# Side-chain substitutions in a minibinder against a bacterial enoyl-CoA hydratase/isomerase

The binder covers a surface of a bacterial enoyl-CoA hydratase/isomerase made of loops and short stretches of helix, where aliphatic and aromatic side chains lie among charged and polar ones. All structures and outcomes here come from computation, and no affinity has been measured.

Target sequence: MDGLKTLAVTVDARGIATVALQRGDVLNAFDETMIAELTAAFTTLGSRDDVRAIVLRSDGRAFCAGADLQWMQRASANDAAANLRDAERFAAMMRAIRQCPKPTVARVQGHAFGGGVGLCAACDIVIASDHARFSVSEARFGILPAVIGPYLVEAVGQRQARRLALTATQLAAGEAVAIGLIHQAVPLDSLDEALDRTLAELGRNGPNALMEIKRFFDTIGEYPSSDERAAFTAQTISRVRATPEAKEGFAAFFAKRPPAWEAGAE

Starting binder, 79 residues: MPFSEEEIERVVDVIDDIAGVNDEDMAEILKELLEDEENGEATSRAASILLNPDEYEDWDVDMSVLLLTMLIRQYKERR

Predicted complex (target, then binder):
């Protein structure tokens, strides 16, 4: 991932990839370039065998202020076809993050507005500073959070998503936890410690099992009858239990040794 | 001019604190934007928010920084 203009991407020895937003001078707002770079980063890192988890982070007062104001200003002057193409690229970015096969963790040091709330909601796990504020602010511009809408509904339910979108209310971190927009709020000085604890939990688990878990929960809601759901659950566990990774996990447990994915023996 | 020299410098300081933007000519450009027929009113309202940030939501403060930064850059591109 050479030549990035809006992101810094690193992968450490644990296989933790860090995707850091690098547009602090505009409060990490995303434009067309950052949308393309985020799409490529999550697609590429999600396919790498040496990547175990992906952290999305930034620095400064805001985590992400949402769509870039200059980009929005251009969009208001564009024809409908150009606006649709831009919205499709934004939607593709959201899908790339949400459908990433690897566990994704948002480290939210600061405020998230509009599409910035969307980035949080697209990640599997969100850990924030207790000073962070969240606002689904699109209605203040006379528009709506259409692209991020499905991810908001998934995170907080339709009724809360509707309330947040209608009011554009500034949500404190404590309420964000209470309604499920984020999973943990801690003092800023404890944010990296909380992040490291979550990453350690993910690292103890089988990487294939984690991918299967994400696919399973994405899929289970598509089965309309309880018999079909029961069959899908049984077929899934029977298939996964037979994998080499599951066999290693059981063998390691009964031998009282670390499993191969955790052992990092080398 | 609705703002004193001291107030304009405080606005510049807030922009730097929040976004890390610190161009040497920002104060002069802000003075010119305040007198601009097209952008003067918007500049004045954003500056007022940044002078009293505790009276506003974080969205209002941060969007005012972003708006002023955008107007300053657009002004520099025109000259």
């Amino acid at each position: 991932m050479d030549g990035l203009k809006t992101l810094a991407v690193t992968v450490d020895a644990r296989g933790i990839a860090t995707v850091a937003l690098q547009r602090g001078d505009v409060l990490n707002a995303f434009d067309e370039t950052m949308i393309a770079e985020l799409t490529a980063a999550f697609t590429t890192l999600g396919s790498r065998d040496d990547v175990r988890a992906i952290v999305l982070r930034s620095d400064g007062r805001a985590f992400c202020a949402g769509a870039d104001l200059q980009w929005m200003q251009r969009a208001s002057a564009n024809d409908a076809a150009a606006n649709l193409r831009d919205a499709e690229r934004f939607a593709a970015m959201m899908r790339a993050i949400r459908q990433c096969p690897k566990p994704t963790v948002a480290r939210v040091q600061g405020h998230a507005f509009g599409g910035g709330v969307g980035l949080c909601a697209a990640c599997d796990i969100v850990i924030a500073s207790d000073h962070a504020r969240f606002s689904v602010s699109e209605a203040r511009f006379g528009i709506l959070p259409a692209v991020i809408g499905p991810y908001l509904v998934e995170a907080v339910g339709q009724r809360q998503a509707r309330r947040l979108a209608l009011t554009a209310t500034q949500l404190a971190a404590g309420e964000a936890v209470a309604i499920g927009l984020i999973h943990q709020a801690v003092p800023l000085d404890s944010l990296d410690e909380a992040l490291d604890r979550t990453l350690a939990e993910l690292g103890r688990n089988g990487p294939n099992a984690l991918m299967e878990i994400k696919r399973f929960f994405d899929t289970i809601g598509e089965y309309p009858s309880s018999d079909e759901r029961a069959a899908f659950t049984a077929q899934t566990i029977s298939r996964v239990r037979a994998t080499p990774e599951a066999k290693e996990g059981f063998a390691a447990f009964f031998a009282k040794r670390p499993p191969a994915w955790e052992a990092g023996a080398e | 001019m609705p703002f004193s020299e001291e107030e304009i410098e405080r606005v510049v300081d807030v922009i730097d604190d929040i976004a890390g933007v610190n161009d040497e000519d920002m104060a002069e450009i802000l003075k010119e934007l305040l007198e601009d027929e097209e952008n003067g009113e918007a500049t004045s309202r954003a500056a007022s928010i940044l002078l009293n940030p505790d009276e506003y939501e974080d969205w209002d403060v941060d969007m005012s920084v972003l708006l002023l930064t955008m107007l300053i850059r657009q002004y520099k591109e025109r000259r």

The binder meets the target mainly through helix 4, with additions from helix 1 and nearby loops. Each variant is built on the best design so far and compared with it.

## D62R

D62R makes the modelled interaction much weaker. The binder's D62, in helix 4, rests against target L27, R61 and F113 and forms a salt bridge with R61. Arginine replaces that attraction with a likely repulsion, although the variant gives no reliable complex in which to check this.

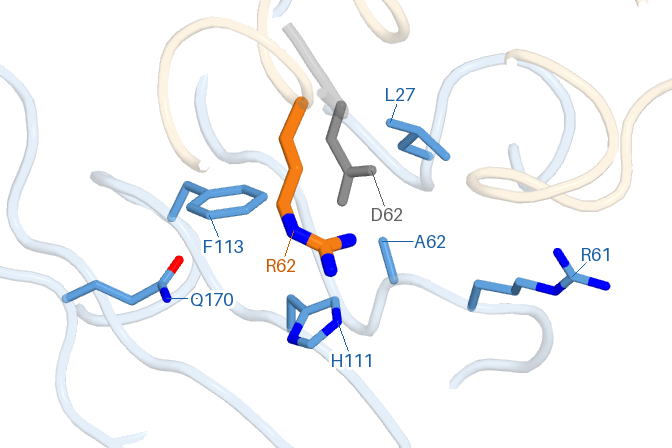
Binder D62R near target L27, R61 and F113, with the old side chain gray, the new one orange and target residues blue. In every panel, a dashed line is a polar contact in that particular model; the discussion ignores those that don't recur across predictions.

## I18L, D58E, L66I and L67T

Together, these substitutions are predicted to diminish binding sharply. In the starting binder, I18 touches target L27 and R61, D58 pairs with R61 and hydrogen-bonds to Q170, L66 lies against V26, L27 and L69, and L67 grazes L69. The variant's placement is uncertain, and no single substitution can be blamed.

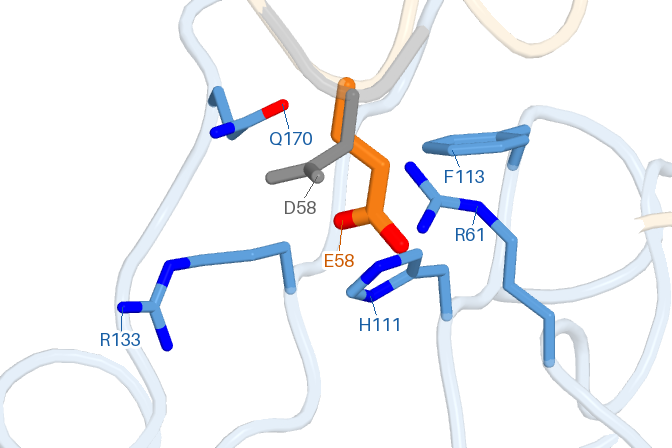
Binder D58E near target R61, H111 and Q170, with the variant overlaid on the earlier design's pose.

## D62L

D62L is predicted to boost binding and is carried forward. Leucine gives up the salt bridge to target R61 but still touches L27, R61 and F113, and adds H111. Covering these hydrophobic and aromatic neighbors appears to be worth more than the charge pair.

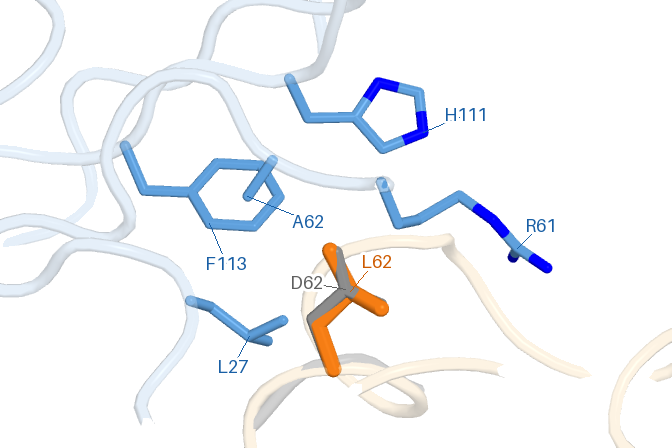
Binder D62L among target L27, R61, H111 and F113.

## I18Q

With I18Q, the modelled interaction gets weaker. Isoleucine in binder helix 1 sits against target L27 and R61, whereas glutamine only brushes them. The polar amide probably cannot replace this nonpolar packing, and I18 stays.

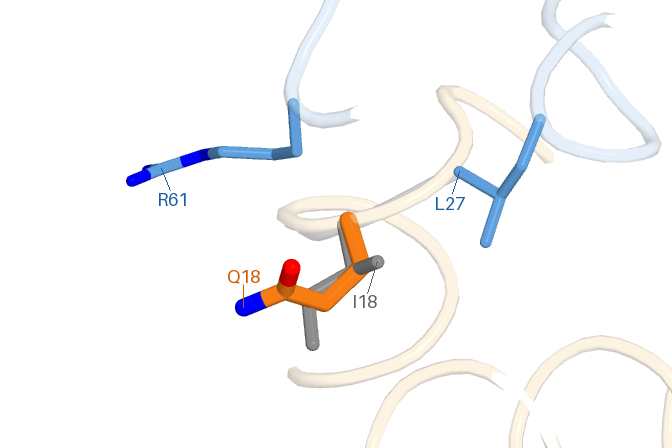
Binder I18Q beside target L27 and R61.

## D58Y

Predicted binding falls steeply with D58Y. The binder's aspartate, in helix 4, contacts target H111 and Q170, with hydrogen bonds to Q170 that include a backbone bond. Tyrosine keeps H111 and hydrogen-bonds to R61, but loses Q170.

Elsewhere, binder I18 leaves target L27, L62 leaves R61, and W59 loses its hydrogen bond to S137. The bulky ring seems to displace the surrounding interface.

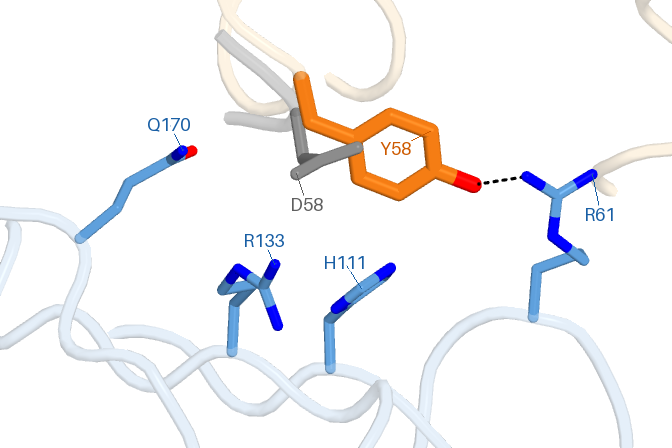
Binder D58Y near target R61, H111 and Q170.

## M63F

M63F greatly weakens the modelled interaction. The binder's methionine, in helix 4, leans on target F113. A rigid ring may fit poorly where a flexible chain can adjust, but without a dependable model of the complex this remains conjecture.

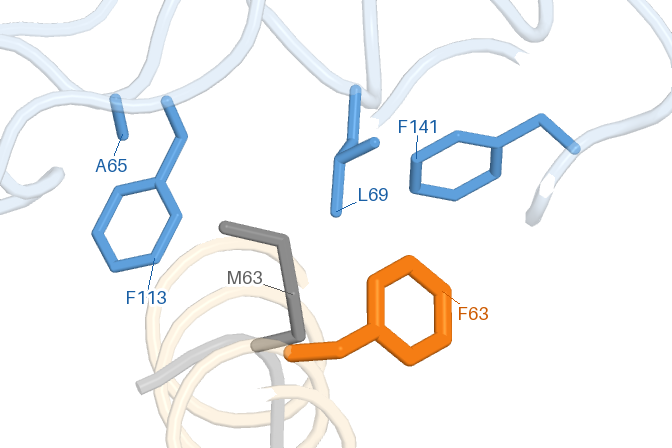
Binder M63F near target L69, F113 and F141.

## E57D, D58E, M63H and L66K

This combination is predicted to diminish binding severely and leaves the binder without a well-defined position. Beforehand, binder E57 pairs with target R140, D58 bonds to Q170, M63 touches F113, and L66 meets V26, L27 and L69. Placing lysine against that hydrophobic patch is a plausible cost, though its effect is not isolated.

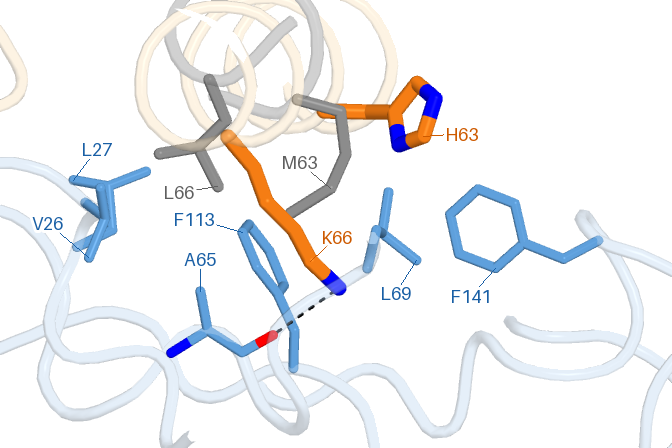
Binder L66K and M63H near target V26, L27, L69 and F113.

## A19I, E57L, M63E and L67N

The modelled interaction gets far weaker with these substitutions. The original binder residues meet target D25 (A19), R140 (E57), F113 (M63) and, marginally, L69 (L67). Removing the acid beside R140 or adding one beside F113 could each hurt, but the new contacts cannot be assigned with confidence.

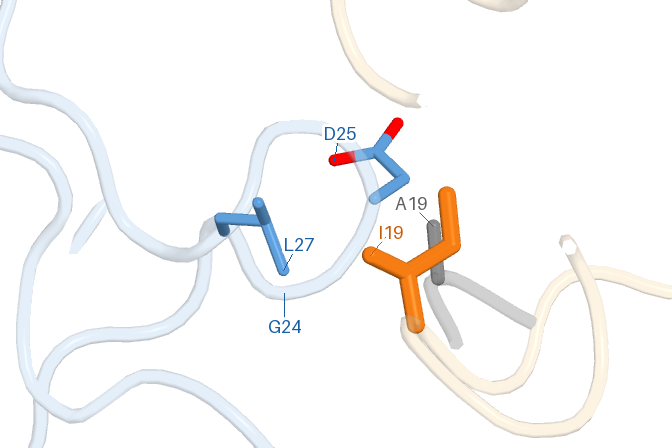
Binder A19I near target G24, D25 and L27.

## T69I

T69I strengthens the modelled interaction and joins D62L in the best design so far. Both threonine and isoleucine at this position in binder helix 4 make only glancing contact with target D25, so the contacts do not explain the gain. Isoleucine's greater preference for helices may contribute.

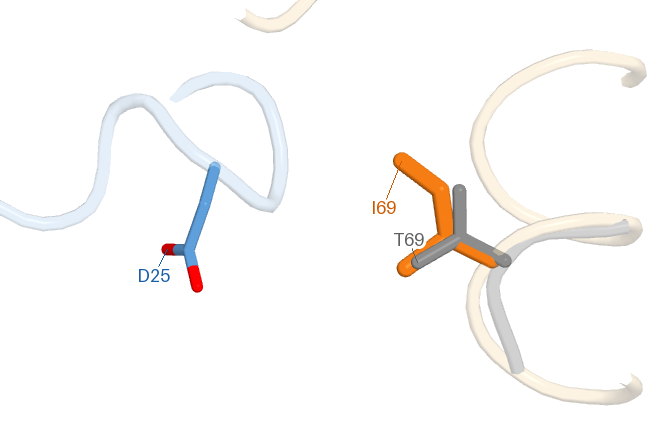
Binder T69I beside target D25.

## V14I

V14I leaves predicted binding essentially unchanged. Neither side chain at this position in binder helix 1 makes lasting contact with the target, so the extra methyl group has no evident partner there. V14 is retained.

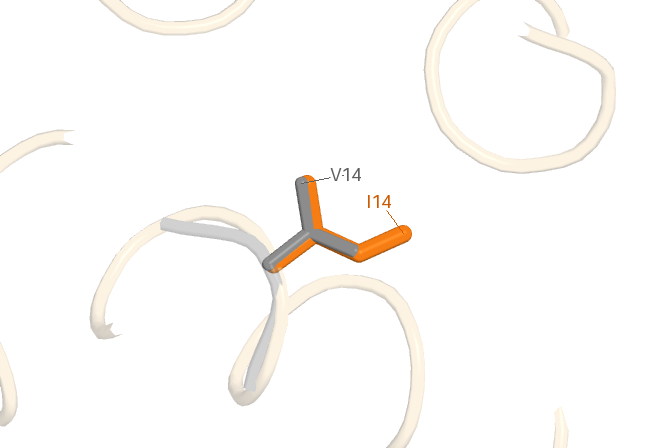
Binder V14I, with no target residue close enough to be drawn.

## E57Y, W59E, M63W and L66T

A large drop in predicted binding follows these substitutions. Binder W59 spans target F113, S137, R140 and F141 and hydrogen-bonds to S137 and Q170. Glutamate keeps F113 and bonds to S135 and S137, while the new W63 trades methionine's contact with F113 for S137, R140 and F141.

Binder Y57 loses the salt bridge to target R140 and just grazes Q170, and T66 keeps V26 and L27 but loses L69. A tryptophan one helical turn along evidently does not offset the combined losses, whose individual shares are unknown.

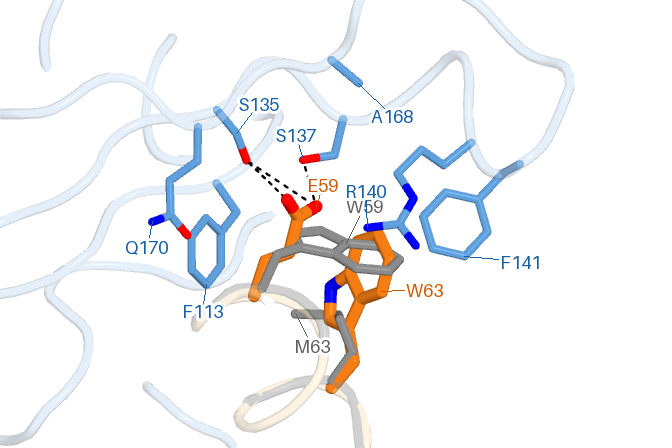
Binder W59E and M63W near target F113, S137, R140 and F141.

## P2K, E57D, D58L and L62M

This set is predicted to boost binding, and all four substitutions are carried forward. Binder position 2 stays clear of the target, and D57 preserves the salt bridge to R140. L58 retains H111 and the backbone bond to Q170, giving up aspartate's other hydrogen bond while adding F113 and R133. M62 keeps L27, H111 and F113 but releases R61.

Binder I18 also loses target R61, A19 loses D25, and W59 loses its backbone bond to Q170. With gains and losses mixed, this comparison credits no single substitution.

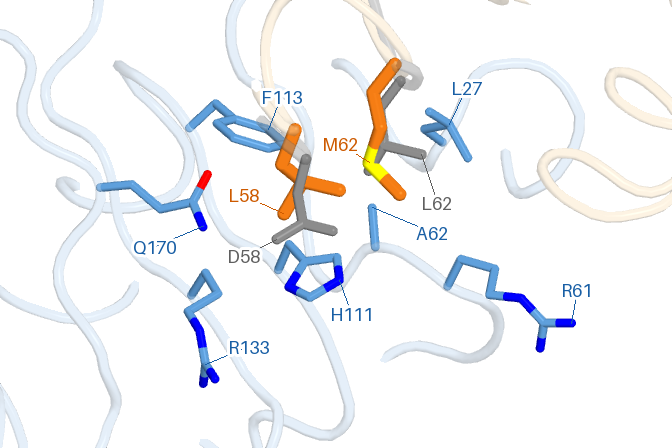
Binder D58L and L62M near target L27, H111, F113, R133 and Q170.

## L58D

Restoring aspartate through L58D has little effect on the modelled interaction. The binder loses leucine's contacts with target F113 and R133, regains a hydrogen bond to Q170, and keeps both H111 and the backbone bond. The exchange appears even, which argues against D58L alone explaining the preceding gain. L58 remains.

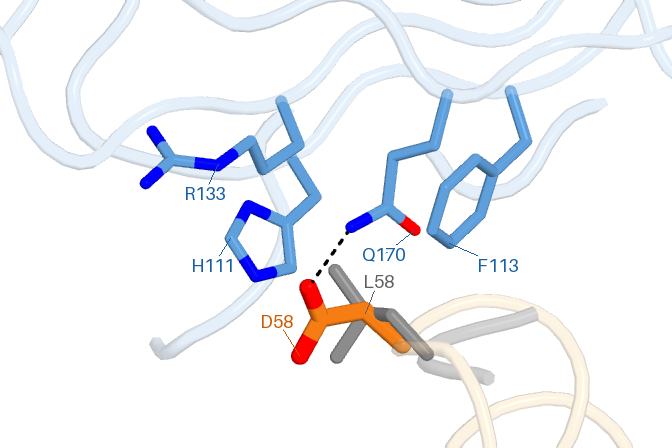
Binder L58D among target H111, F113, R133 and Q170.

## D57E

Predicted binding holds steady with D57E. Either acid in this binder loop forms the salt bridge with target R140, suggesting that the pairing tolerates a difference in length. D57 is kept, although E57D seems unlikely to account for the earlier improvement.

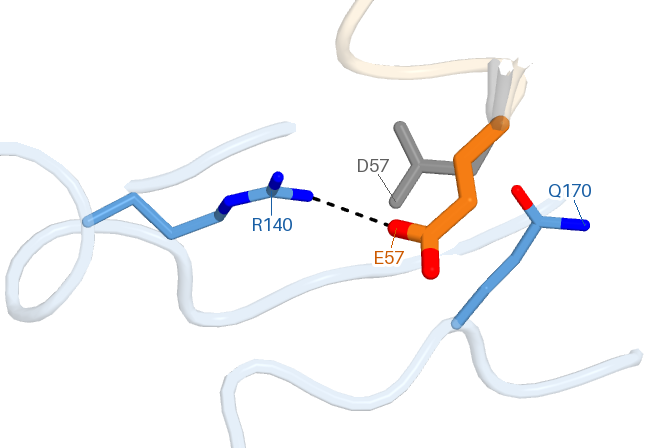
Binder D57E near target R140 and Q170.

## L58I

L58I produces no clear change in the modelled interaction, so leucine stays. The binder's isoleucine still touches target H111 and R133 and keeps the backbone bond to Q170, but no longer packs against F113 or Q170. That bond is shared by aspartate, leucine and isoleucine and absent with tyrosine, so it may matter more than the exact packing.

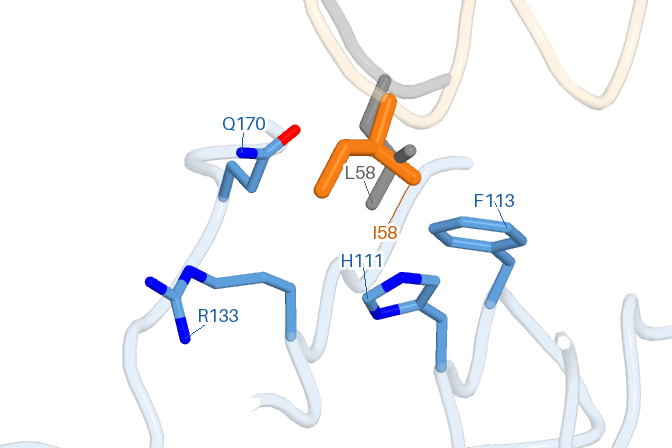
Binder L58I among target H111, F113, R133 and Q170.

## M62Y

With M62Y, the modelled interaction is about as strong as before. Tyrosine keeps methionine's contacts with target L27, H111 and F113 and adds R61 and A62, while binder M63 regains contact with F113. The site apparently has room for a ring, but the added contacts bring no clear benefit, and M62 is retained.

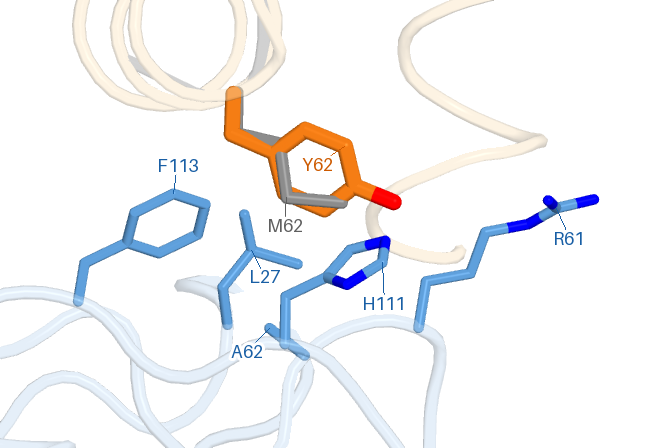
Binder M62Y among target L27, R61, A62, H111 and F113.

## The final design

The best design overall carries P2K, E57D, D58L, D62M and T69I. Its predicted binding is far stronger than that of the starting design, and its interface is modelled with confidence.

Final sequence: MKFSEEEIERVVDVIDDIAGVNDEDMAEILKELLEDEENGEATSRAASILLNPDEYDLWDVMMSVLLLIMLIRQYKERR

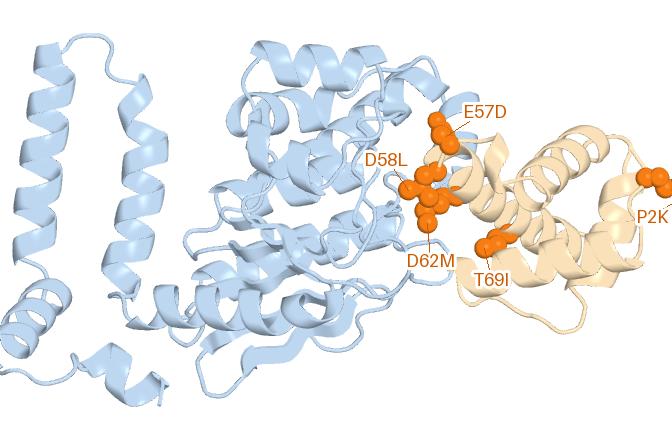
The final complex, with the target pale blue, the binder pale orange and side chains that differ from the start as orange spheres.

## What the predictions favor on this target

The predictions favor a largely hydrophobic face on binder helix 4. Position 62 suits an uncharged side chain covering target L27, H111 and F113: leucine improves on aspartate, and methionine and tyrosine perform alike. Position 58 accepts aspartate, leucine or isoleucine, each preserving the backbone bond to Q170. Isoleucine is preferred to glutamine at binder position 18, against target L27, and to threonine at 69, for reasons the contacts leave open.

Binder W59 covers target F113, S137, R140 and F141, L66 covers V26, L27 and L69, and M70 covers L69, Q70 and Q73. Keeping them is prudent, though none is tested alone. The same holds for the polar contacts around them: binder D17 with target R61, D60 with R140, R73 with D25, and Q74 with Q73. At binder position 57, either acid serves to pair with R140.

The clearest things to avoid in the binder are arginine at 62, tyrosine at 58, phenylalanine at 63 and glutamine at 18. Every variant that replaces M63 or L66 has much weaker predicted binding, although only M63F isolates such a change.